An arginine at the start of a helix was the most distinctive residue of this site on a copper chaperone from Gammaproteobacteria. Its side chain offered a long stem for packing and a positively charged tip for hydrogen bonds and salt bridges. The binder was an antibody Fv.

Target sequence: MLFTTTHPITRTMAADIVDAVHQYDPEAIVRAEFAGQNVLIDGDITVAQARAALVQAQCGPVELKDAGVPLHIQGGNTCCGQCS

Starting design: VH: EVQLQESGPSLVKPSQTLSLTCSVTGDSVKRRMWSWIRKFPGNKLEYMGYIWQFDITEYHPSLKSRISITRDTSKNQHYLQLSSVTTEDTATYYCANGGLRYWGEGTLVTVSA VL: DIVLTQSPATLSVTPGDSVSLSCRASQSVSNNLHWYQQKSHESPRLLIKYATQLLSGIPSRFSGSGSGTDFTLSINSVETEDFGMYFCQQDDSSVTTFGGGTKLEIK

Modelled complex:
Amino acid sequence: MLFTTTHPITRTMAADIVDAVHQYDPEAIVRAEFAGQNVLIDGDITVAQARAALVQAQCGPVELKDAGVPLHIQGGNTCCGQCS
Amino acid sequence: EVQLQESGPSLVKPSQTLSLTCSVTGDSVKRRMWSWIRKFPGNKLEYMGYIWQFDITEYHPSLKSRISITRDTSKNQHYLQLSSVTTEDTATYYCANGGLRYWGEGTLVTVSA
Amino acid sequence: DIVLTQSPATLSVTPGDSVSLSCRASQSVSNNLHWYQQKSHESPRLLIKYATQLLSGIPSRFSGSGSGTDFTLSINSVETEDFGMYFCQQDDSSVTTFGGGTKLEIK
């Protein structure tokens, strides 16, 4: 699942998102770009549960961009504030 | 309840590599973002960097050439390595989670000839 | 780097006094400002995140206010367990920074 946030993602916000998503699926993969607005969630979690987790993490309004985006990473790295 | 504990040498000679271990209980190192922070004499705190899922790391720009944060999910540990240390690296070193809510007890590392 | 300037450096008070601790940022950090307490021989303890949001388990005598560049931590009726160091921390930029701290000590 790919969501976009209204506000840029901070390090504190990213940690809160991970904590909230992992209440539903402790093995879920969460990727957030610091100073970006994209959150990728992949795991045994419904769209409704993922949206609830993002509300709990105080992300503000979020928009679902893709419900089932597979993880495709050019070069094998995920950006968390070091990549663009 | 999440608990963190730093371990490693308390004395390191200049030019050597400082190596510290953070042991985590009550949570999985695999699932969280994990940070290292240090406190210098005089109460100055410096955020050193973090490690996240898929071994994604980010480091303070002034440390980037000499710092490495790694993890071993089978041991539920994460690690700090700081190469080419000087007396300016004398500090109390803390491990913490990504949100800086859960902190280890801290370990004083002195860099001295 | 964003510089966080805390004042006063030391604040000497009697238990029961109410106090305000200042943190000023060199540029706007929006509400991405967090407050920590560190007592002697202890690790830092997160008190307030996002300038105003009191963490669960923190006494209600603590409160935070401000946005942008000027932030305040207030303690209404200081108790003996409140003495120690207080730090602000920002993560609005890619480089997380801390303030120099305010020492709250018994008069």

All structures were computed, and the effect of each edit on binding was judged by a model, with nothing measured. Binder residues carry H: for the heavy chain or L: for the light chain, and target residues have no prefix. Numbering is sequential along each chain and follows no antibody scheme.

In the starting design, that arginine, Arg11, lay against H:Tyr47 and H:Tyr50, formed a salt bridge with H:Glu58, and hydrogen bonded to L:Thr96 and the backbone of L:Ser94. Beside it, L:Asp91 hydrogen bonded to Thr12. Farther along the helix, Asp16 paired with L:Lys49 and Asp19 with H:Arg32, while H:Trp52 covered Val18 and Phe34.

The first design carried H:Tyr50Arg, in CDR-H2, and was a poorer predicted binder than the start. The tyrosine had rested against Arg11, and with arginine in its place the complex could not be modelled with confidence. Replacing a ring with a positive charge beside the target's own arginine probably caused repulsion.

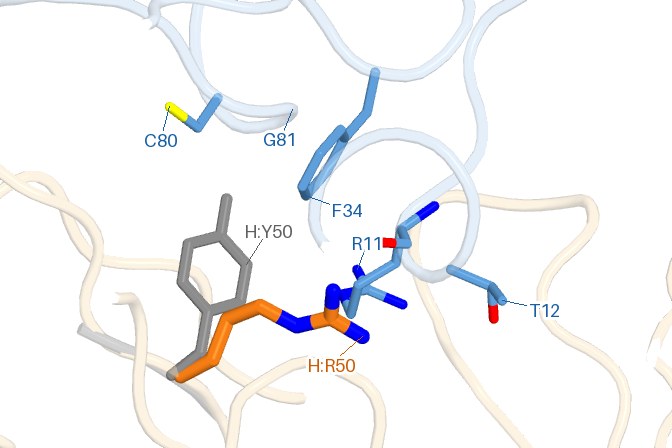
H:Tyr50Arg laid onto the earlier pose near Arg11, Thr12 and Phe34, with the old side chain in gray, the new one in orange and target residues in blue. These views use one predicted model apiece and draw its polar contacts as dashes; the text follows the consensus of the predictions, so the two can differ.

L:Tyr50Arg, the same substitution in CDR-L2, was predicted to be deleterious. This tyrosine had only grazed Thr10, Thr12, Met13, Asp16 and Gln58, yet no reliable pose emerged without it. Arginine might have paired with Asp16, but L:Lys49 already did so, and a flat, uncharged ring may have suited this surface better.

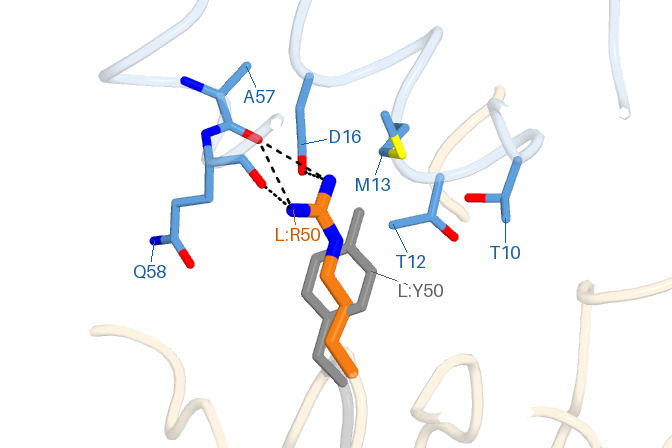
L:Tyr50Arg with Thr10, Thr12, Met13, Asp16 and Gln58.

In CDR-L3, L:Ser94Arg was predicted to be neutral. The backbone hydrogen bond from the serine to Arg11 gave way to a glancing contact. Elsewhere, H:Lys30 lost its salt bridge with Glu27, H:Arg32 its packing against Asp19, and H:Gln53 its bond to the Ala28 backbone. These contacts appeared dispensable, and the starting design remained the best so far.

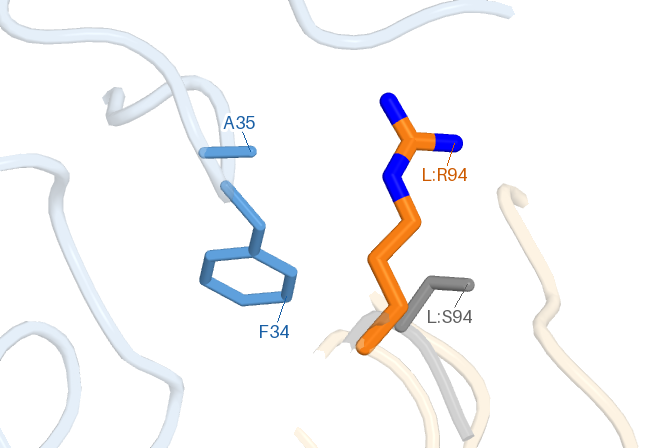
L:Ser94Arg with Phe34 and Ala35.

L:Asn32Gln, in CDR-L1, gave a better predicted binder. Asparagine had scarcely reached Thr10, in the loop just before the helix. Glutamine, one methylene longer, hydrogen bonded to Thr10 and lay against both it and His7, so the same amide seemed to profit from extra reach.

The surroundings of Arg11 changed too: H:Met33 and H:Leu100 closed against it, and the H:Gly98 backbone bonded to it. The contacts of H:Tyr50 with Arg11, H:Lys30 with Glu27 and the packing of H:Arg32 against Asp19 dropped away. The edit was carried forward.

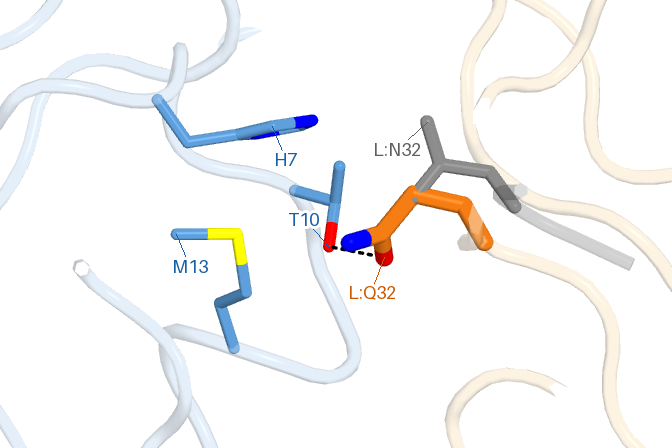
L:Asn32Gln with His7, Thr10 and Met13.

Added to that design, H:Arg32Lys in CDR-H1 was predicted to be beneficial. The arginine had formed a salt bridge with Asp19. Lysine preserved the bridge and also settled against Val18 and His22, suggesting that its slimmer tip fitted this face of the helix better while supplying the same charge. H:Arg31 gained contact with Ile29 and L:Gln53 a hydrogen bond to Gln58, while H:Phe54 left the target's Arg31. This became the best design so far.

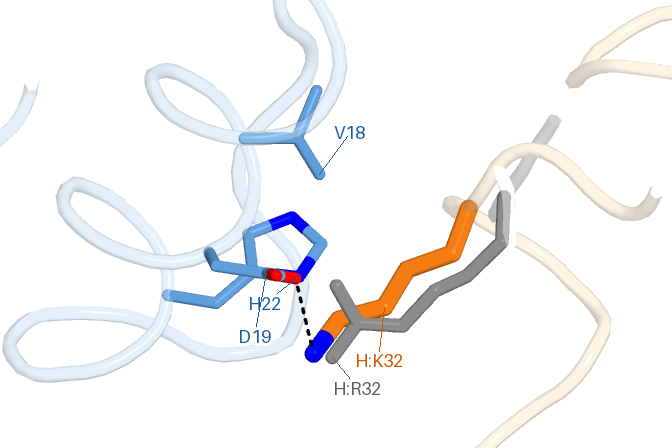
H:Arg32Lys with Val18, Asp19 and His22.

Next door, H:Arg31Leu produced a better predicted binder and was also kept. By then the arginine had been forming a salt bridge with Glu27 and touching Ile29, whereas leucine simply leaned on Glu27. H:Trp52 also lost contact with Cys80, and L:Gln32 with His7. The contacts did not explain the gain, although an exposed salt bridge is often worth little because water competes for both charges.

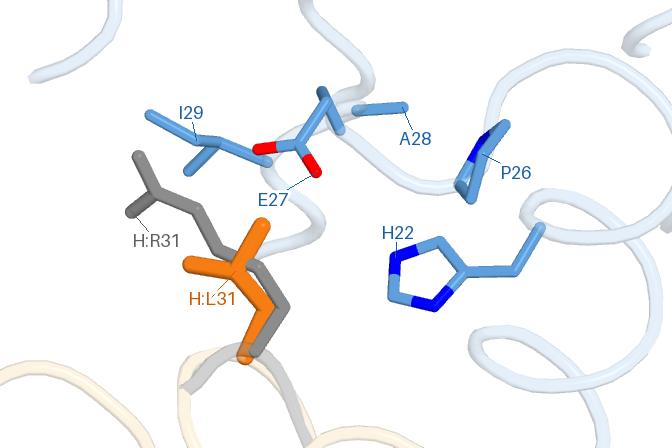
H:Arg31Leu with His22, Pro26, Glu27 and Ile29.

L:Asp92Met, in CDR-L3, made no appreciable difference to predicted binding and was not kept. Aspartate and methionine each just brushed Thr10. With so little contact, exchanging a charge for a hydrophobic chain probably changed little that the target could sense.

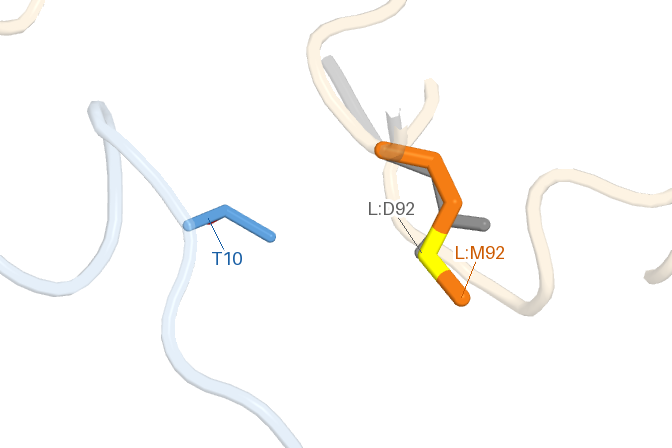
L:Asp92Met beside Thr10.

The design with H:Tyr50Trp was neither a better nor a poorer predicted binder. In the best design so far, the tyrosine lay against Arg11 and Phe34, and tryptophan did the same. H:Trp52 picked up Ala14 and L:Gln32 regained His7, but the larger ring brought no evident advantage, so tyrosine stayed.

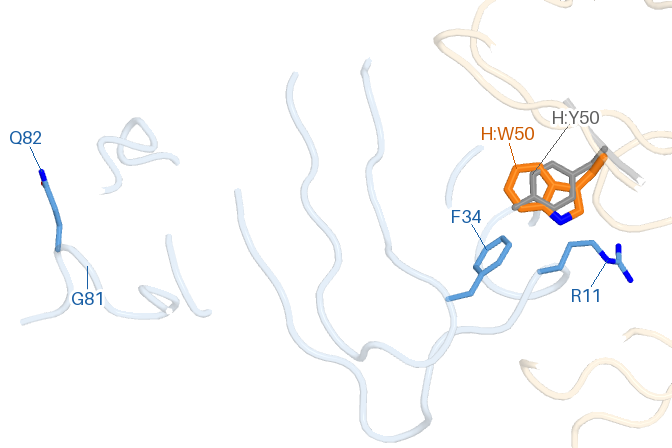
H:Tyr50Trp with Arg11, Phe34, Gly81 and Gln82.

H:Ile56Glu, also in CDR-H2, was predicted to be neutral. The isoleucine no longer had any lasting contact with the target, and glutamate reached the target's Arg31 to form a salt bridge. At the rim of the interface, that pairing may only have repaid the cost of taking its charges from water. The edit was left behind.

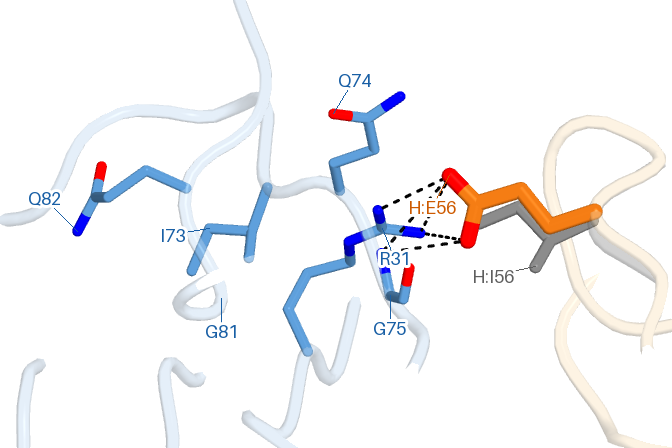
H:Ile56Glu with the target's Arg31, Gln74, Gly81 and Gln82.

H:Tyr50Asp left predicted binding about level with the best design so far and was not adopted. Aspartate traded the ring's packing against Arg11 and Phe34 for a salt bridge with Arg11. H:Trp52 moved from Val18 to Ala14 and L:His34 gained a hydrogen bond to Thr12, while H:Gly98 lost its bond to Arg11 and L:Gln53 its packing against Gln58.

Taken together, the edits at this position suggested that Arg11 accepted either a ring or an acid as a neighbour but disfavored another positive charge, though arginine had been tried in an earlier background.

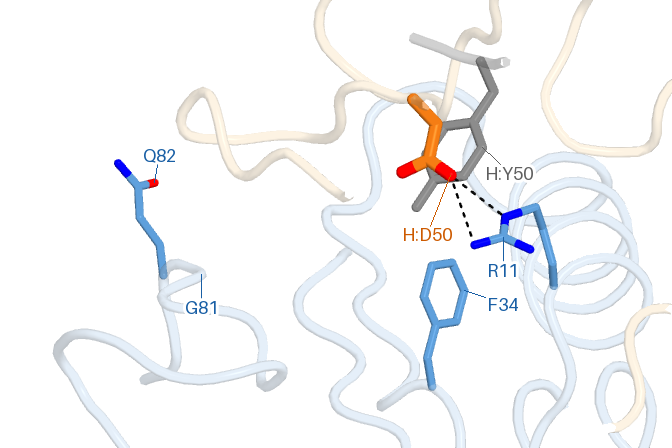
H:Tyr50Asp with Arg11, Phe34, Gly81 and Gln82.

For H:Lys30Ile, in CDR-H1, the prediction was neutral. The lysine's early salt bridge with Glu27 had already faded to a faint touch, and isoleucine made no persistent contact, although H:Leu31 gained one with His22. There was apparently little left to lose here, and lysine was retained.

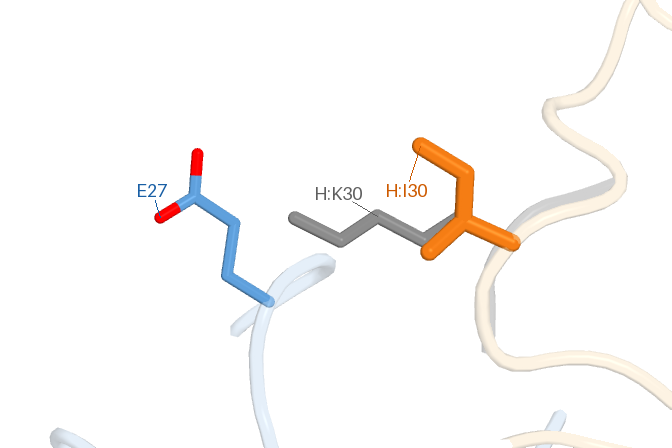
H:Lys30Ile near Glu27.

H:Gly98Asn, in CDR-H3, was predicted to be deleterious and was discarded. Asparagine kept the backbone hydrogen bond that glycine had made to Arg11 and added contact with Ala15. Around it, H:Leu31 gained His22, H:Met33 gained Ala14, and H:Trp52 exchanged Val18 for the target's Arg31, while L:Tyr50 and L:Gln53 both stopped packing against Gln58. A side chain so near the helix may have nudged the partners out of their fit, or the loop may have needed the backbone freedom of glycine.

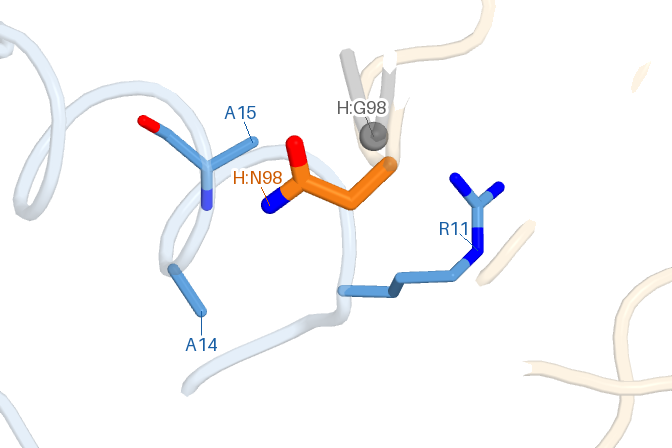
H:Gly98Asn with Arg11, Ala14 and Ala15.

With L:Asp91Trp, in CDR-L3, the design was a far poorer predicted binder. The aspartate had nestled against Arg11, formed a salt bridge with it, and hydrogen bonded to both the side chain and the backbone of Thr12. The tryptophan version had no dependable pose. A bulky, uncharged ring could not reproduce that network and probably crowded the start of the helix as well.

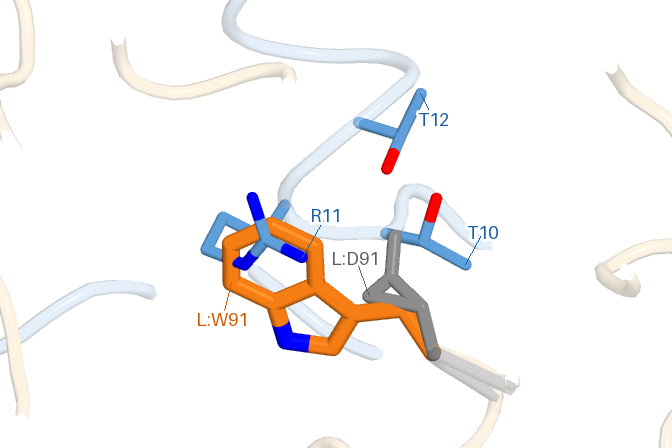
L:Asp91Trp laid onto the earlier pose, with Thr10, Arg11 and Thr12.

L:Asp91Asn was predicted to be strongly deleterious. Asparagine held none of the aspartate's contacts with Arg11 and Thr12, the pose shifted, and L:His34 came away from Thr12. Since asparagine is nearly the size of aspartate, bulk alone could not account for the losses at this position. The likelier requirement was the carboxylate, which can pair with arginine and accept hydrogen bonds from the exposed backbone NH groups at the start of a helix. Aspartate stayed.

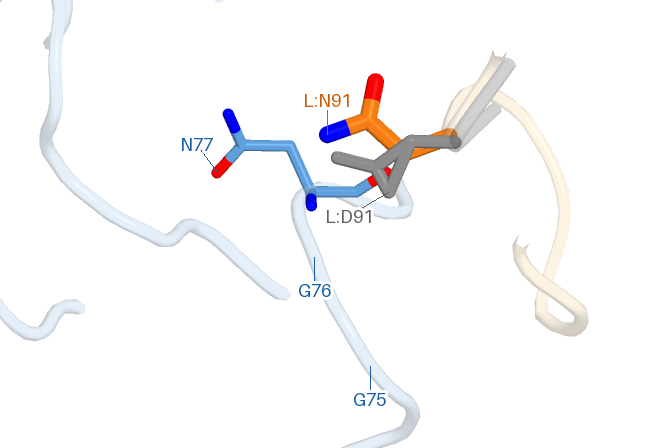
L:Asp91Asn with the old binder laid onto the new pose, near Gly75, Gly76 and Asn77.

Back in CDR-H2, H:Ile56Leu was predicted to be neutral and was not kept. Neither isomer engaged the target steadily, so moving the branch point presumably had nothing to act on. L:Gln32 regained contact with His7, without evident benefit.

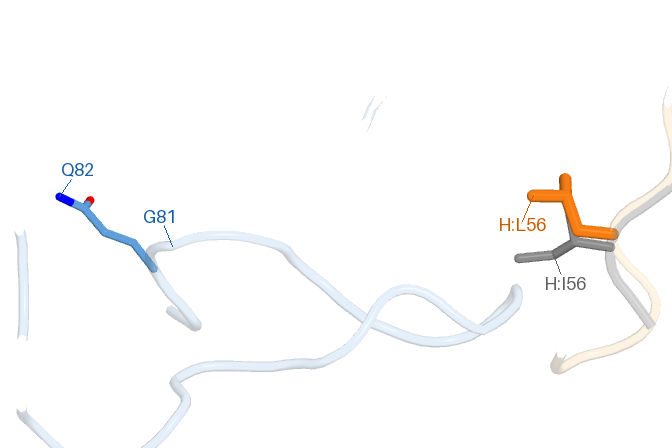
H:Ile56Leu near Gly81 and Gln82.

H:Ile56Lys yielded a comparable predicted binder and was set aside. Like isoleucine, lysine found no stable partner, though H:Phe54 returned to the target's Arg31. Acidic, basic and hydrophobic side chains had all fared alike here, as would be expected of a position facing mostly solvent.

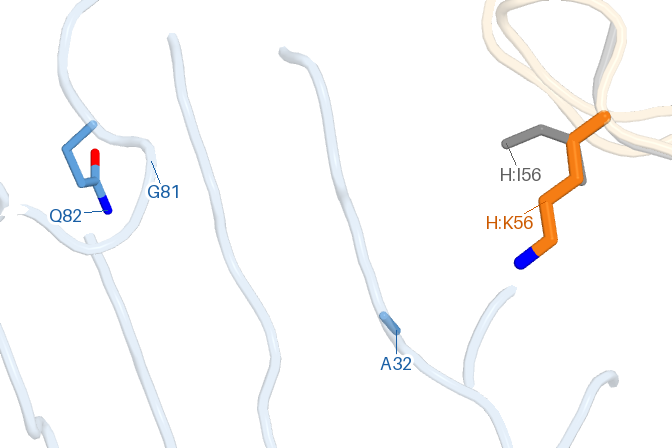
H:Ile56Lys near Ala32, Gly81 and Gln82.

The predicted effect of L:Asp92Tyr was neutral, and the edit was not carried forward. Tyrosine, like aspartate and methionine, only skimmed Thr10. This aspartate thus appeared freely replaceable, although it sat directly beside the highly sensitive L:Asp91.

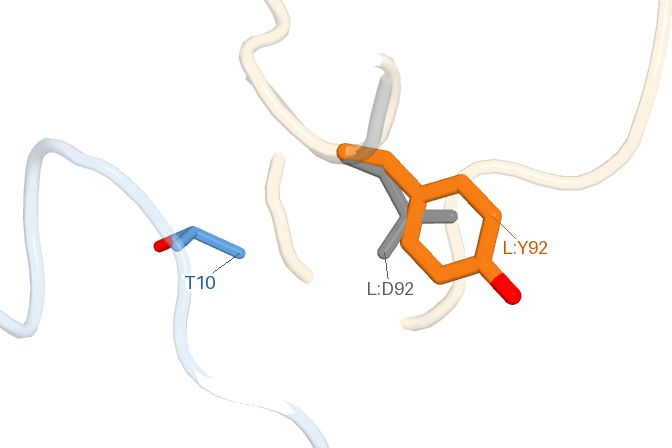
L:Asp92Tyr beside Thr10.

The best design overall combined L:Asn32Gln, H:Arg32Lys and H:Arg31Leu. It was a far better predicted binder than the start, with an interface modelled at moderate confidence.

Final design: VH: EVQLQESGPSLVKPSQTLSLTCSVTGDSVKLKMWSWIRKFPGNKLEYMGYIWQFDITEYHPSLKSRISITRDTSKNQHYLQLSSVTTEDTATYYCANGGLRYWGEGTLVTVSA VL: DIVLTQSPATLSVTPGDSVSLSCRASQSVSNQLHWYQQKSHESPRLLIKYATQLLSGIPSRFSGSGSGTDFTLSINSVETEDFGMYFCQQDDSSVTTFGGGTKLEIK

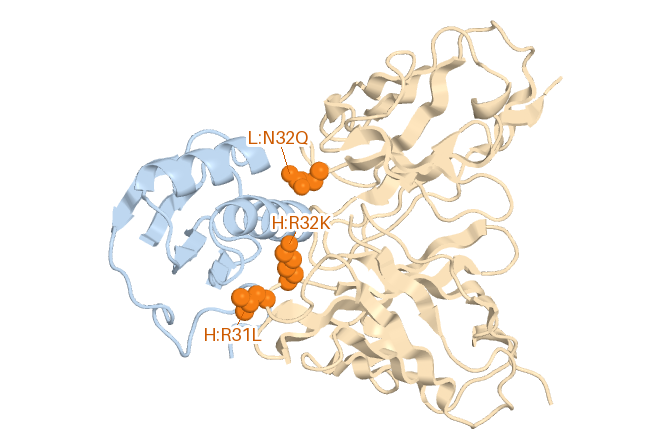
The whole final complex, with the target in pale blue, the binder in pale orange and the side chains that differ from the start as orange spheres.

For this target, the predictions favored above all a binder that gripped Arg11 and Thr12 with a carboxylate, as L:Asp91 did. Around it, H:Met33, H:Tyr47, H:Tyr50 and H:Leu100 enclosed Arg11, and L:Thr96 and the H:Gly98 backbone supplied hydrogen bonds. H:50 accepted an aromatic ring or an acid, while glycine was preferred to asparagine at H:98. On the light-chain side, the predictions favored a glutamine at L:32, long enough to bond to Thr10, and a tyrosine at L:50, which in the final model covered Thr12, Met13 and Gln58 and bonded to Asp16.

Along the helix, lysine at H:32 was favored for pairing with Asp19 while fitting against Val18 and His22, and leucine was preferred to arginine at H:31. The contacts of H:Trp52 with Val18 and Phe34 and of L:Lys49 with Asp16 were present in both the starting and final models but were never tested by an edit, nor was the like-charge approach of H:Asp27 to Asp19. The edits tried at H:30, H:56, L:92 and L:94 mattered little. What the predictions disfavored was arginine at position 50 of either chain, added bulk at H:98 and, most strongly, loss of the negative charge at L:91.